# Fitting an antibody to a DUF1904 family protein

The surface this antibody covers is built mainly from two helical stretches and their adjoining loops, where charged side chains lie among hydrophobic ones. It belongs to a DUF1904 family protein from Bacillota. Nothing here is measured: structures and effects on binding are all computed predictions.

Target sequence: MPQLIFKGVKREDTIELSSKLPEKLSEMTGTPIDYFTIERPMTEYFSNGKEFEMYPLIEVIQFDRGLSLEKKMAELIQTEVKNLGYSECEVYFTHVSEDDYYE

Starting antibody Fv: VH: QVQLVQSGAEVKKPGASVKVSCKASGYTDNYLIIEWVRQAPRQGLEWMGEILAQVDWLRLNQKFKDRVTMTRDTSTSTVYMELSSLRSEDTAVYYCARSEPYEPFAYWGQGTLVTVSS VL: DIVMTQTPLSLSVTPGQPASISCRSSQSLQKSRGKALLYWYLHKPGQPPQLLIYEASNRASGVPDRFSGSGSGTDFTLKISRVEAEDVGVYYCMQDPQDPYTFGGGTKVEIK

Folding the sequences together gives this model.
Amino acid sequence: MPQLIFKGVKREDTIELSSKLPEKLSEMTGTPIDYFTIERPMTEYFSNGKEFEMYPLIEVIQFDRGLSLEKKMAELIQTEVKNLGYSECEVYFTHVSEDDYYE
Amino acid sequence: QVQLVQSGAEVKKPGASVKVSCKASGYTDNYLIIEWVRQAPRQGLEWMGEILAQVDWLRLNQKFKDRVTMTRDTSTSTVYMELSSLRSEDTAVYYCARSEPYEPFAYWGQGTLVTVSS
Amino acid sequence: DIVMTQTPLSLSVTPGQPASISCRSSQSLQKSRGKALLYWYLHKPGQPPQLLIYEASNRASGVPDRFSGSGSGTDFTLKISRVEAEDVGVYYCMQDPQDPYTFGGGTKVEIK
């Protein structure tokens, strides 16, 4: 179920991340690789009356996996994004309760 | 049933490098996080870093990042830790350990004594 | 780095008697989700270290119920309700929340 939402990342870079990140996160978490989804929203960013290119801001939507594991997931994501040439990468987690998830 | 078997003891001179191996057996799932920890005489345990055994990812203690290299051989389920520019204070027992996703350092290897002496 | 301080440095215990080991961290190990990421390990003579307690108070699989962990914030305790000969070794605490992982200096437990 982990959903990774890549805000502020170029389309080509998101495609490349989709071939690498699920394998690494799957090994790190023990989660089947098929459970990972990667999304790039089509969003516009504005500051100070102008459009601008957002820095990478990655949202991970999942069940709560605990602070220790989520810290490691964030570091992995940040490293892989920065390896593509981005100077910054911020990651945050949004937790879904199992009671709110229907499959 | 997870067993970690390390290479044998080594004696090195200052300035040399040492490469310690850690072979995993009894592993039956996708996740295998291998940690490296050392213990100098009369001192506590010190974490050096971790490596994923199957995919290209590692994380190092900043204290060691300029001297430690960690590598893997997926065909033999073996990981390696190499410490360069050895000093006498690097004399220690070096352990590998497997972390589970929620239980760090769950299984440990037998340890490898590295002695650095002039 | 978070400094982990264990007391005492050694214990000599009569078999069947309780033992208590303290671990203090230089920063709180308590996290916003109510968990303390504090772990206890036992290094028996001639054996690899083994995990005893995870997340401050949970016994690892196969660990006898005479071992218990407690505490929060910066102060944690491992208790052995009745020490047995097989409990001899060095006990370590370890923190996870902050890189690098750091261990306490160890507490040696002996039978007298």
């Amino acid at each position: 179920m982990p959903q990774l939402i890549f805000k502020g990342v170029k389309r080509e870079d998101t495609i490349e991340l989709s071939s690498k990140l699920p394998e690494k996160l799957s090994e790190m978490t023990g989660t089947p690789i098929d459970y990972f989804t990667i999304e790039r929203p089509m969003t516009e960013y504005f500051s100070n009356g102008k459009e601008f290119e957002m820095y990478p801001l990655i949202e991970v939507i999942q069940f709560d996996r605990g602070l220790s594991l989520e810290k490691k997931m964030a570091e992995l994501i940040q490293t892989e994004v920065k390896n593509l040439g981005y100077s910054e990468c911020e990651v945050y987690f949004t937790h879904v309760s199992e009671d709110d998830y229907y499959e | 049933q997870v067993q970690l078997v390390q290479s044998g003891a080594e004696v090195k001179k200052p300035g040399a490098s040492v490469k310690v191996s850690c072979k995993a057996s009894g592993y039956t799932d996708n996740y295998l996080i291998i940690e490296w920890v050392r213990q100098a005489p009369r001192q506590g345990l010190e974490w050096m870093g971790e490596i994923l055994a199957q995919v290209d990812w590692l994380r190092l203690n900043q204290k060691f990042k300029d001297r430690v290299t960690m590598t893997r051989d997926t065909s033999t389920s073996t990981v390696y830790m190499e410490l360069s520019s050895l000093r006498s204070e690097d004399t220690a027992v070096y352990y590998c350990a497997r972390s589970e996703p929620y239980e760090p350092f769950a299984y440990w290897g037998q340890g490898t004594l590295v002695t650095v002496s002039s | 780095d978070i400094v982990m301080t264990q007391t005492p440095l050694s214990l000599s215990v009569t078999p069947g008697q309780p033992a208590s080991i303290s671990c203090r961290s230089s920063q709180s190990l308590q996290k916003s989700r109510g968990k303390a990421l504090l772990y206890w390990y036992l290094h028996k003579p001639g054996q690899p270290p083994q995990l005893l307690i995870y997340e401050a108070s949970n016994r690892a699989s196969g660990v006898p119920d005479r071992f218990s962990g407690s505490g929060s914030g910066t102060d944690f305790t491992l208790k052995i309700s009745r020490v047995e000969a097989e409990d001899v070794g060095v006990y370590y605490c370890m923190q996870d929340p902050q890189d690098p992982y750091t261990f306490g200096g160890g507490t040696k437990v002996e039978i007298k």

H: and L: mark the antibody's heavy and light chains, each numbered sequentially, and residues without a prefix are the target's. Each mutant is made from and compared with the working design, the best so far.

## H:Pro101Asp

Problem: What happens when a CDR-H3 proline becomes an acid?

Solution: Predicted affinity rises, and the swap is kept. The proline only grazes Met28, Thr29 and Leu69, whereas the aspartate lies against Arg65 in a salt bridge, a likely source of the gain. Elsewhere, H:Tyr102 and L:Lys35 engage Asp64 and H:Pro104 meets Ser68, although H:Val55 lets go of Glu23 and Glu27.

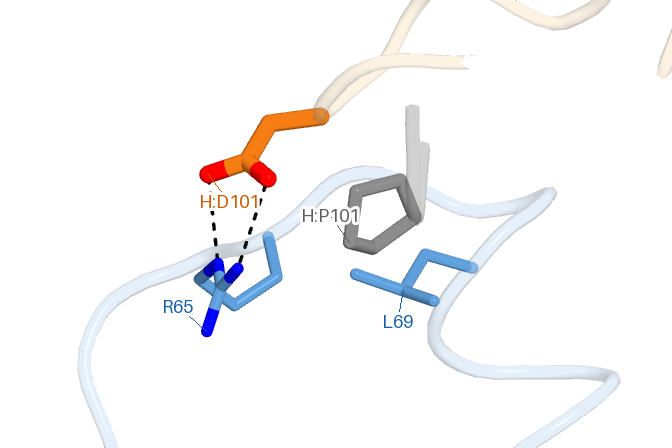
H:Pro101Asp, old binder overlaid on the new pose, with the old side chain gray, the new orange, and target Arg65 and Leu69 blue. Each close-up shows one of several predicted models, with close polar atoms joined by dashes; some don't hold up in repeat predictions, and the text doesn't count them.

## H:Val55Ile, L:Lys35Arg, L:Leu37Phe

Problem: How do larger side chains of similar character fare in CDR-H2 and CDR-L1?

Solution: The mutant ranks far higher and becomes the working design. H:Ile55 reaches Lys24 and Glu27, where valine has no stable contact. L:Phe37 keeps Leu67 and adds Lys71, while L:Arg35, like the lysine, pairs with Asp64 and rests on Leu67. Fuller packing probably helps, but no single swap can be credited.

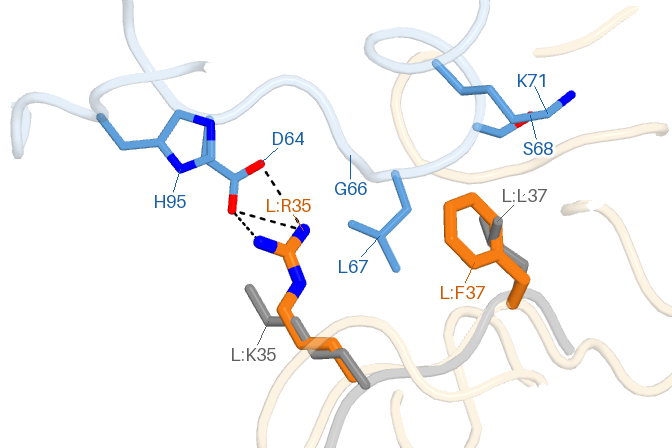
L:Lys35Arg and L:Leu37Phe with target Asp64, Leu67, Ser68 and Lys71.

## L:Ala36Ser

Problem: Does adding a hydroxyl in CDR-L1 matter?

Solution: Predicted affinity falls, so alanine stays. Both residues merely brush Leu67. H:Arg59 comes near the similarly charged Lys71, which may cost something, but the local contacts do not explain the result.

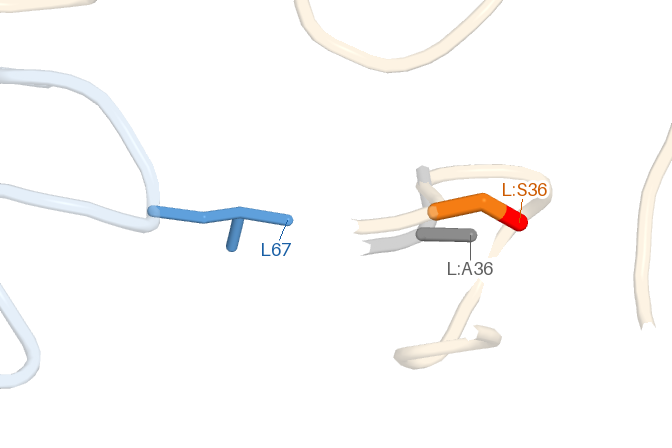
L:Ala36Ser with target Leu67.

## H:Tyr31Val, H:Gln54Tyr, L:Ala36Ser

Problem: What if that serine comes with a ring removed from CDR-H1 and another added to CDR-H2?

Solution: This combination ranks lower and is dropped. H:Val31 skims Glu27, where tyrosine has no lasting contact, and H:Tyr54 leans on Glu27 as glutamine does. L:Ser36 still hardly meets Leu67. The serine, unfavorable alone, could account for the loss.

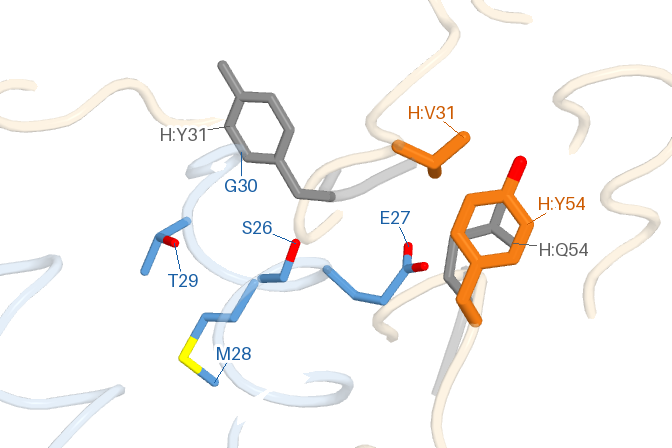
H:Tyr31Val and H:Gln54Tyr with target Ser26 through Gly30.

## H:Tyr31Val, H:Leu32Asn, L:Gln30Leu, L:Pro97Leu

Problem: How does the same valine do beside an asparagine, with new leucines in CDR-L1 and CDR-L3?

Solution: The mutant ranks higher, and all four swaps carry forward. Where H:Leu32 only grazes Glu27, asparagine hydrogen-bonds to that residue's backbone, and its own backbone bonds with that of Met28. H:Val31 now sits against Leu69. L:Leu30 stays uninvolved, L:Leu97 remains marginal at Lys71, and L:Asp96 loses its packing with Ser68. The CDR-H1 pair is the likeliest cause, though it is not tested alone.

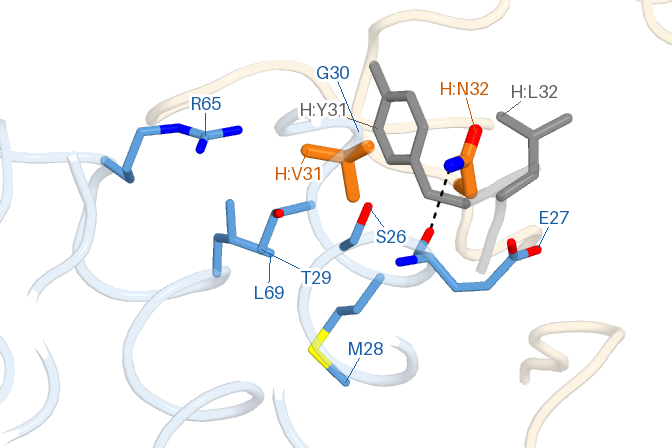
H:Leu32Asn and H:Tyr31Val with target Glu27, Met28 and Leu69.

## H:Ile55Lys

Problem: What does a positive charge do at this CDR-H2 position?

Solution: Predicted affinity falls sharply, and isoleucine stays. Its contacts with Lys24 and Glu27 vanish, and lysine finds no steady partner. H:Gln54 also loses Glu27, and H:Trp57 loses Glu75. Despite their charged tips, Lys24 and Glu27 seem to offer their hydrocarbon stems here, which would suit isoleucine.

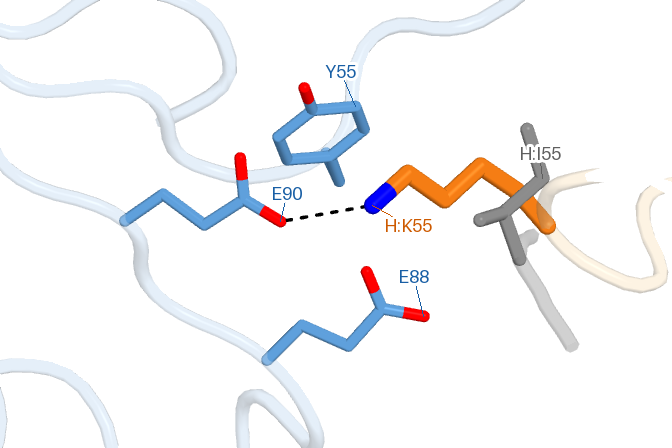
H:Ile55Lys, old binder overlaid on the new pose, with target Tyr55, Glu88 and Glu90.

## H:Glu50Asp, H:Asp101Ser, H:Pro104Gly

Problem: What follows from smaller residues in CDR-H2 and CDR-H3?

Solution: The mutant ranks far lower and is discarded. The salt bridges from H:Glu50 to Lys72 and from H:Asp101 to Arg65 disappear, as does the contact of H:Pro104 with Ser68, and the pose shifts. Plausibly aspartate is too short, serine lacks the needed charge and glycine loosens the loop, but their shares cannot be separated.

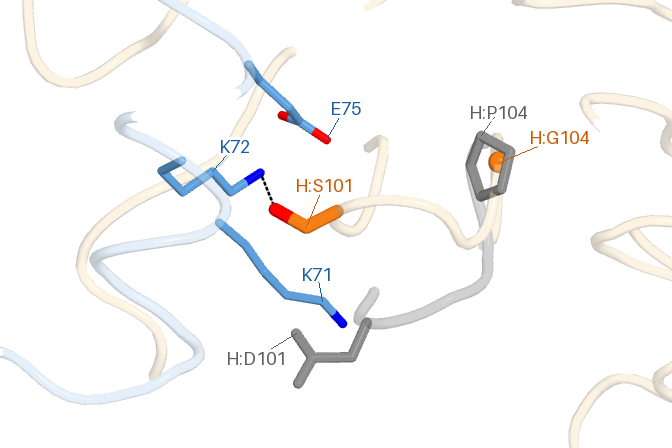
H:Asp101Ser and H:Pro104Gly, old binder overlaid on the new pose, with target Lys71, Lys72 and Glu75.

## L:Arg35Leu

Problem: How does a hydrophobic residue compare with arginine in CDR-L1?

Solution: Leucine ranks lower, so arginine remains. The salt bridge to Asp64 goes, and contact with Leu67 dwindles to a light touch. A long, basic side chain apparently serves both neighbors, one with its tip and the other with its stem.

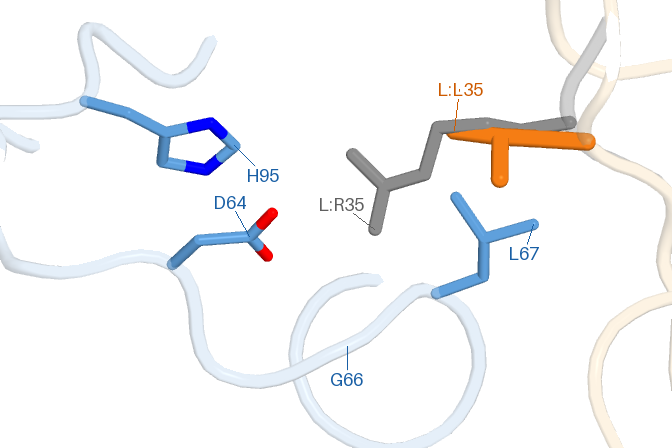
L:Arg35Leu with target Asp64, Gly66, Leu67 and His95.

## H:Leu52Val, H:Ser99Asp, L:Ala36Ser

Problem: What comes of trimming CDR-H2, adding an acid to CDR-H3 and including the CDR-L1 serine?

Solution: Predicted affinity rises, and all three enter the working design. H:Asp99 makes a salt bridge to Lys72 that serine cannot. H:Val52 keeps Met28 but gives up Glu27, and L:Ser36 remains peripheral. Meanwhile H:Glu50 settles against Lys72, and H:Asp56 pairs with Lys24 while nearing the like-charged Glu80. The new charge pairs may outweigh any cost of L:Ser36, which shows why a retained swap need not be a helpful one.

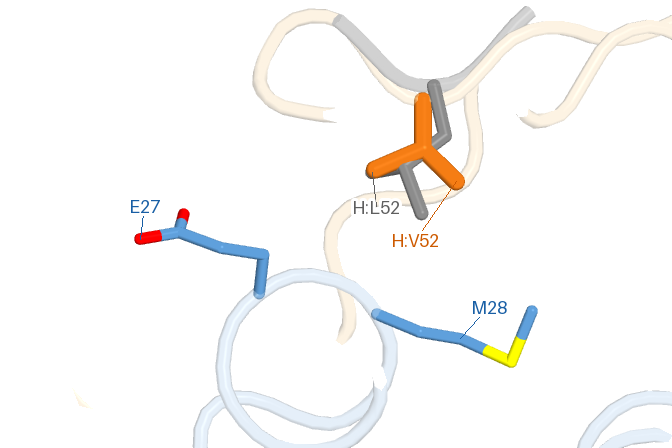
H:Leu52Val with target Glu27 and Met28.

## H:Tyr27Val, H:Asp29Glu, H:Gln54Asp

Problem: Where do two CDR-H1 swaps and a new CDR-H2 acid leave the design?

Solution: It ranks about level, and none is adopted. Heavy position 27 has no stable contact either way, and position 29 still just skims Gly30. H:Asp54 preserves glutamine's contact with Glu27 but brings a like charge close, with no evident net penalty.

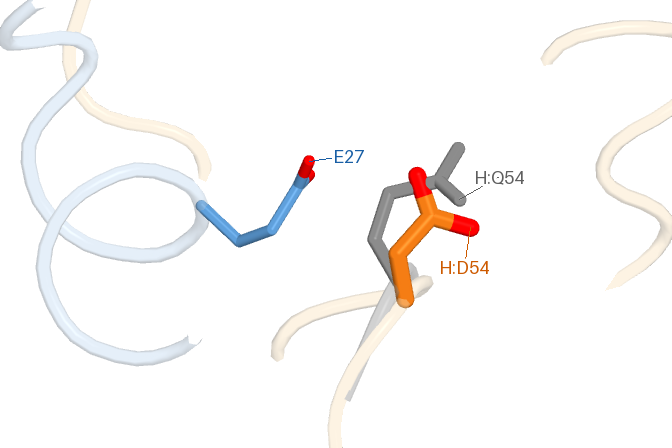
H:Gln54Asp with target Glu27.

## H:Val31Ala, H:Ile33Trp, H:Trp57Glu, H:Tyr102Gln

Problem: What if two CDR-H1 residues change size while aromatics in CDR-H2 and CDR-H3 turn polar?

Solution: Predicted affinity falls steeply, and the working design stands. H:Trp57 spans Met28, Lys72, Glu75 and Leu76, and glutamate holds none of them. H:Tyr102 covers Asp64 through Gly66 and hydrogen-bonds to their backbone, while glutamine retains only Gly66. H:Ala31 loses Leu69, whereas H:Trp33 keeps Met28 and Lys72. Losing the broad rings is probably the main cost.

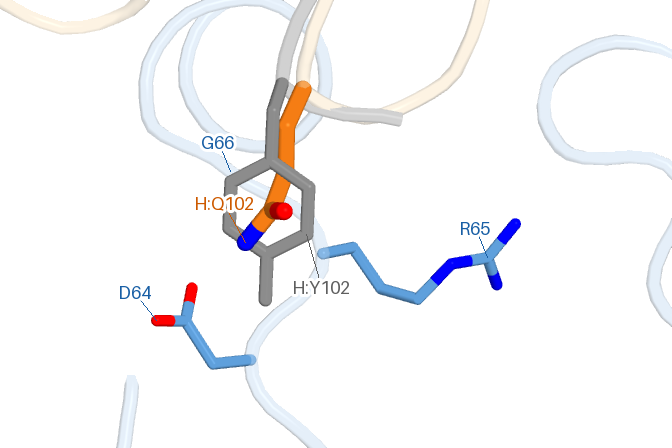
H:Tyr102Gln with target Asp64, Arg65 and Gly66.

## L:Lys31His

Problem: What is the effect of trading a CDR-L1 lysine for histidine?

Solution: Predicted affinity is essentially unchanged, and lysine stays. Both lie against Leu67, suggesting that this contact does not depend on a full positive charge.

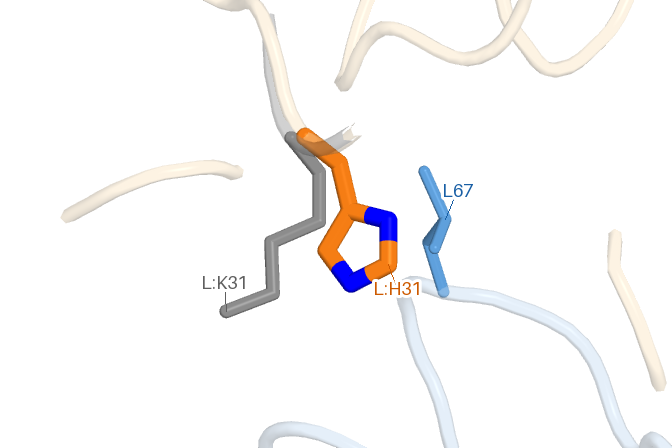
L:Lys31His with target Leu67.

## H:Glu35Tyr, H:Ile55Trp, L:Tyr101Leu

Problem: How does the design respond when CDR-H1 and CDR-H2 gain rings and CDR-L3 loses one?

Solution: It ranks much lower, and the swaps are dropped. H:Tyr35 touches and hydrogen-bonds to Lys72 but forfeits glutamate's salt bridge. H:Glu50 loses its bridge too, and L:Leu101 lacks tyrosine's contact with that lysine. H:Trp55 loses Lys24 and Glu27, perhaps through excess bulk. Stripping partners from Lys72 likely contributes.

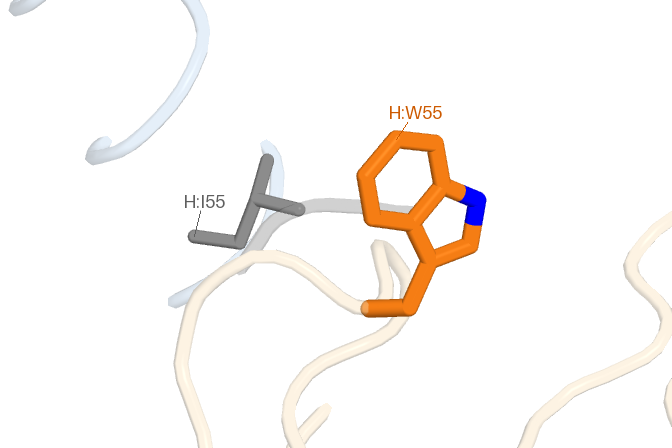
H:Ile55Trp, old binder overlaid on the new pose, with no target residue near enough to draw.

## H:Val52Ile, H:Tyr102Trp, L:Phe37Leu, L:Leu97Phe

Problem: What do exchanges among hydrophobic residues in CDR-H2, H3, L1 and L3 achieve?

Solution: Predicted affinity falls, and none is kept. H:Trp102 covers the same loop but lacks tyrosine's hydrogen bond to the Asp64 backbone. L:Leu37 trades Lys71 for Ser68, and H:Asp56 parts from Lys24. Any of these could matter, while H:Ile52 and L:Phe97 reproduce the old contacts.

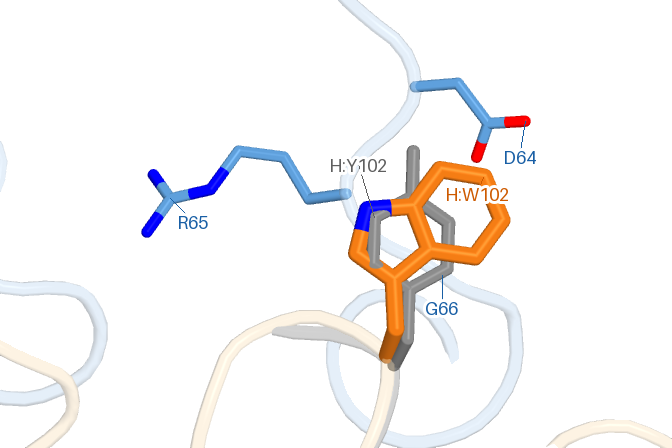
H:Tyr102Trp with target Asp64, Arg65 and Gly66.

## H:Val52His, H:Trp57Tyr, H:Tyr102Glu

Problem: How do histidine and tyrosine in CDR-H2 fare with glutamate in CDR-H3?

Solution: The mutant ranks far lower and is set aside. H:His52 gains a hydrogen bond to the Glu27 backbone, but H:Tyr57 retains only Met28 and H:Glu102 only Gly66. CDR-H1 also loses contacts with Met28. The added bond seems unable to offset so much lost packing.

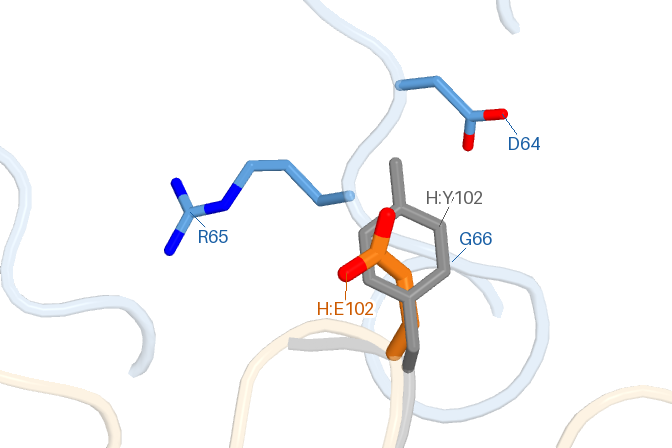
H:Tyr102Glu with target Asp64, Arg65 and Gly66.

## H:Asp29Asn, H:Asn30Gly, H:Asp101Glu, H:Pro104Thr

Problem: What happens when two CDR-H1 swaps accompany a longer acid and a threonine in CDR-H3?

Solution: Predicted affinity holds about steady, leaving the working design in place. H:Glu101 preserves the salt bridge to Arg65, so charge may matter more than length here. H:Asn29 loses a faint contact with Gly30, and H:Gly30 stays marginal. H:Thr104 eases away from Ser68, which gains a hydrogen bond from L:Tyr39, possibly in compensation.

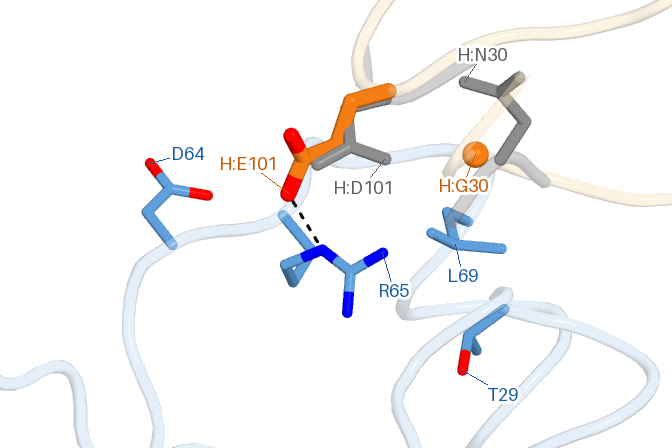
H:Asp101Glu and H:Asn30Gly with target Thr29, Asp64, Arg65 and Leu69.

## The resulting design

The best design overall is the mutant that adds H:Leu52Val, H:Ser99Asp and L:Ala36Ser. It inherits H:Tyr31Val, H:Leu32Asn, H:Val55Ile, H:Pro101Asp, L:Gln30Leu, L:Lys35Arg, L:Leu37Phe and L:Pro97Leu. It ranks far higher than the start, and its interface is predicted with confidence.

Final sequence: VH: QVQLVQSGAEVKKPGASVKVSCKASGYTDNVNIIEWVRQAPRQGLEWMGEIVAQIDWLRLNQKFKDRVTMTRDTSTSTVYMELSSLRSEDTAVYYCARDEDYEPFAYWGQGTLVTVSS VL: DIVMTQTPLSLSVTPGQPASISCRSSQSLLKSRGRSFLYWYLHKPGQPPQLLIYEASNRASGVPDRFSGSGSGTDFTLKISRVEAEDVGVYYCMQDLQDPYTFGGGTKVEIK

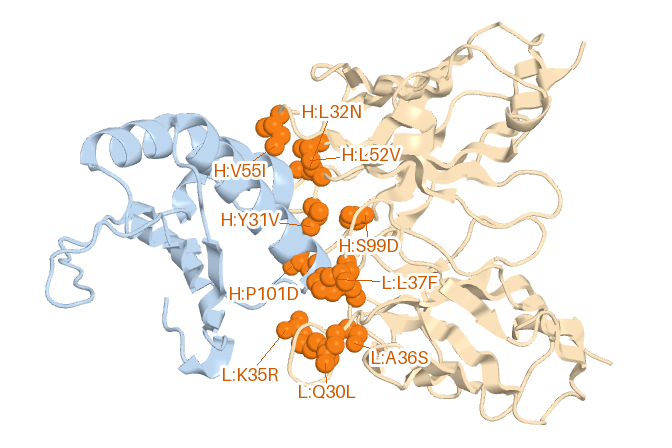
The whole final complex, target pale blue and binder pale orange, with side chains that differ from the start as orange spheres.

## What this target wants

The predictions favor opposite charges at Arg65, Asp64 and Lys72. Single swaps support an acid at H:101 for Arg65 and a long base at L:35 for Asp64. Combined swaps suggest surrounding Lys72 with H:Glu35, H:Glu50 and H:Asp99, with L:Tyr101 alongside.

They also favor well-fitted packing, most clearly isoleucine at H:55 against Lys24 and Glu27. Less directly, they support tryptophan at H:57 across both helices, tyrosine at H:102 along Asp64 to Gly66, and phenylalanine at L:37 over Leu67 and Lys71. In CDR-H1, the preferred pair is valine at H:31 against Leu69 and a backbone-bonding asparagine at H:32.

The predictions argue against lysine at H:55, leucine at L:35 and serine at L:36 on its own. They probably also disfavor a bulky ring at H:55, replacing the aromatics at H:57 and H:102, and shortening or removing the acids around Lys72.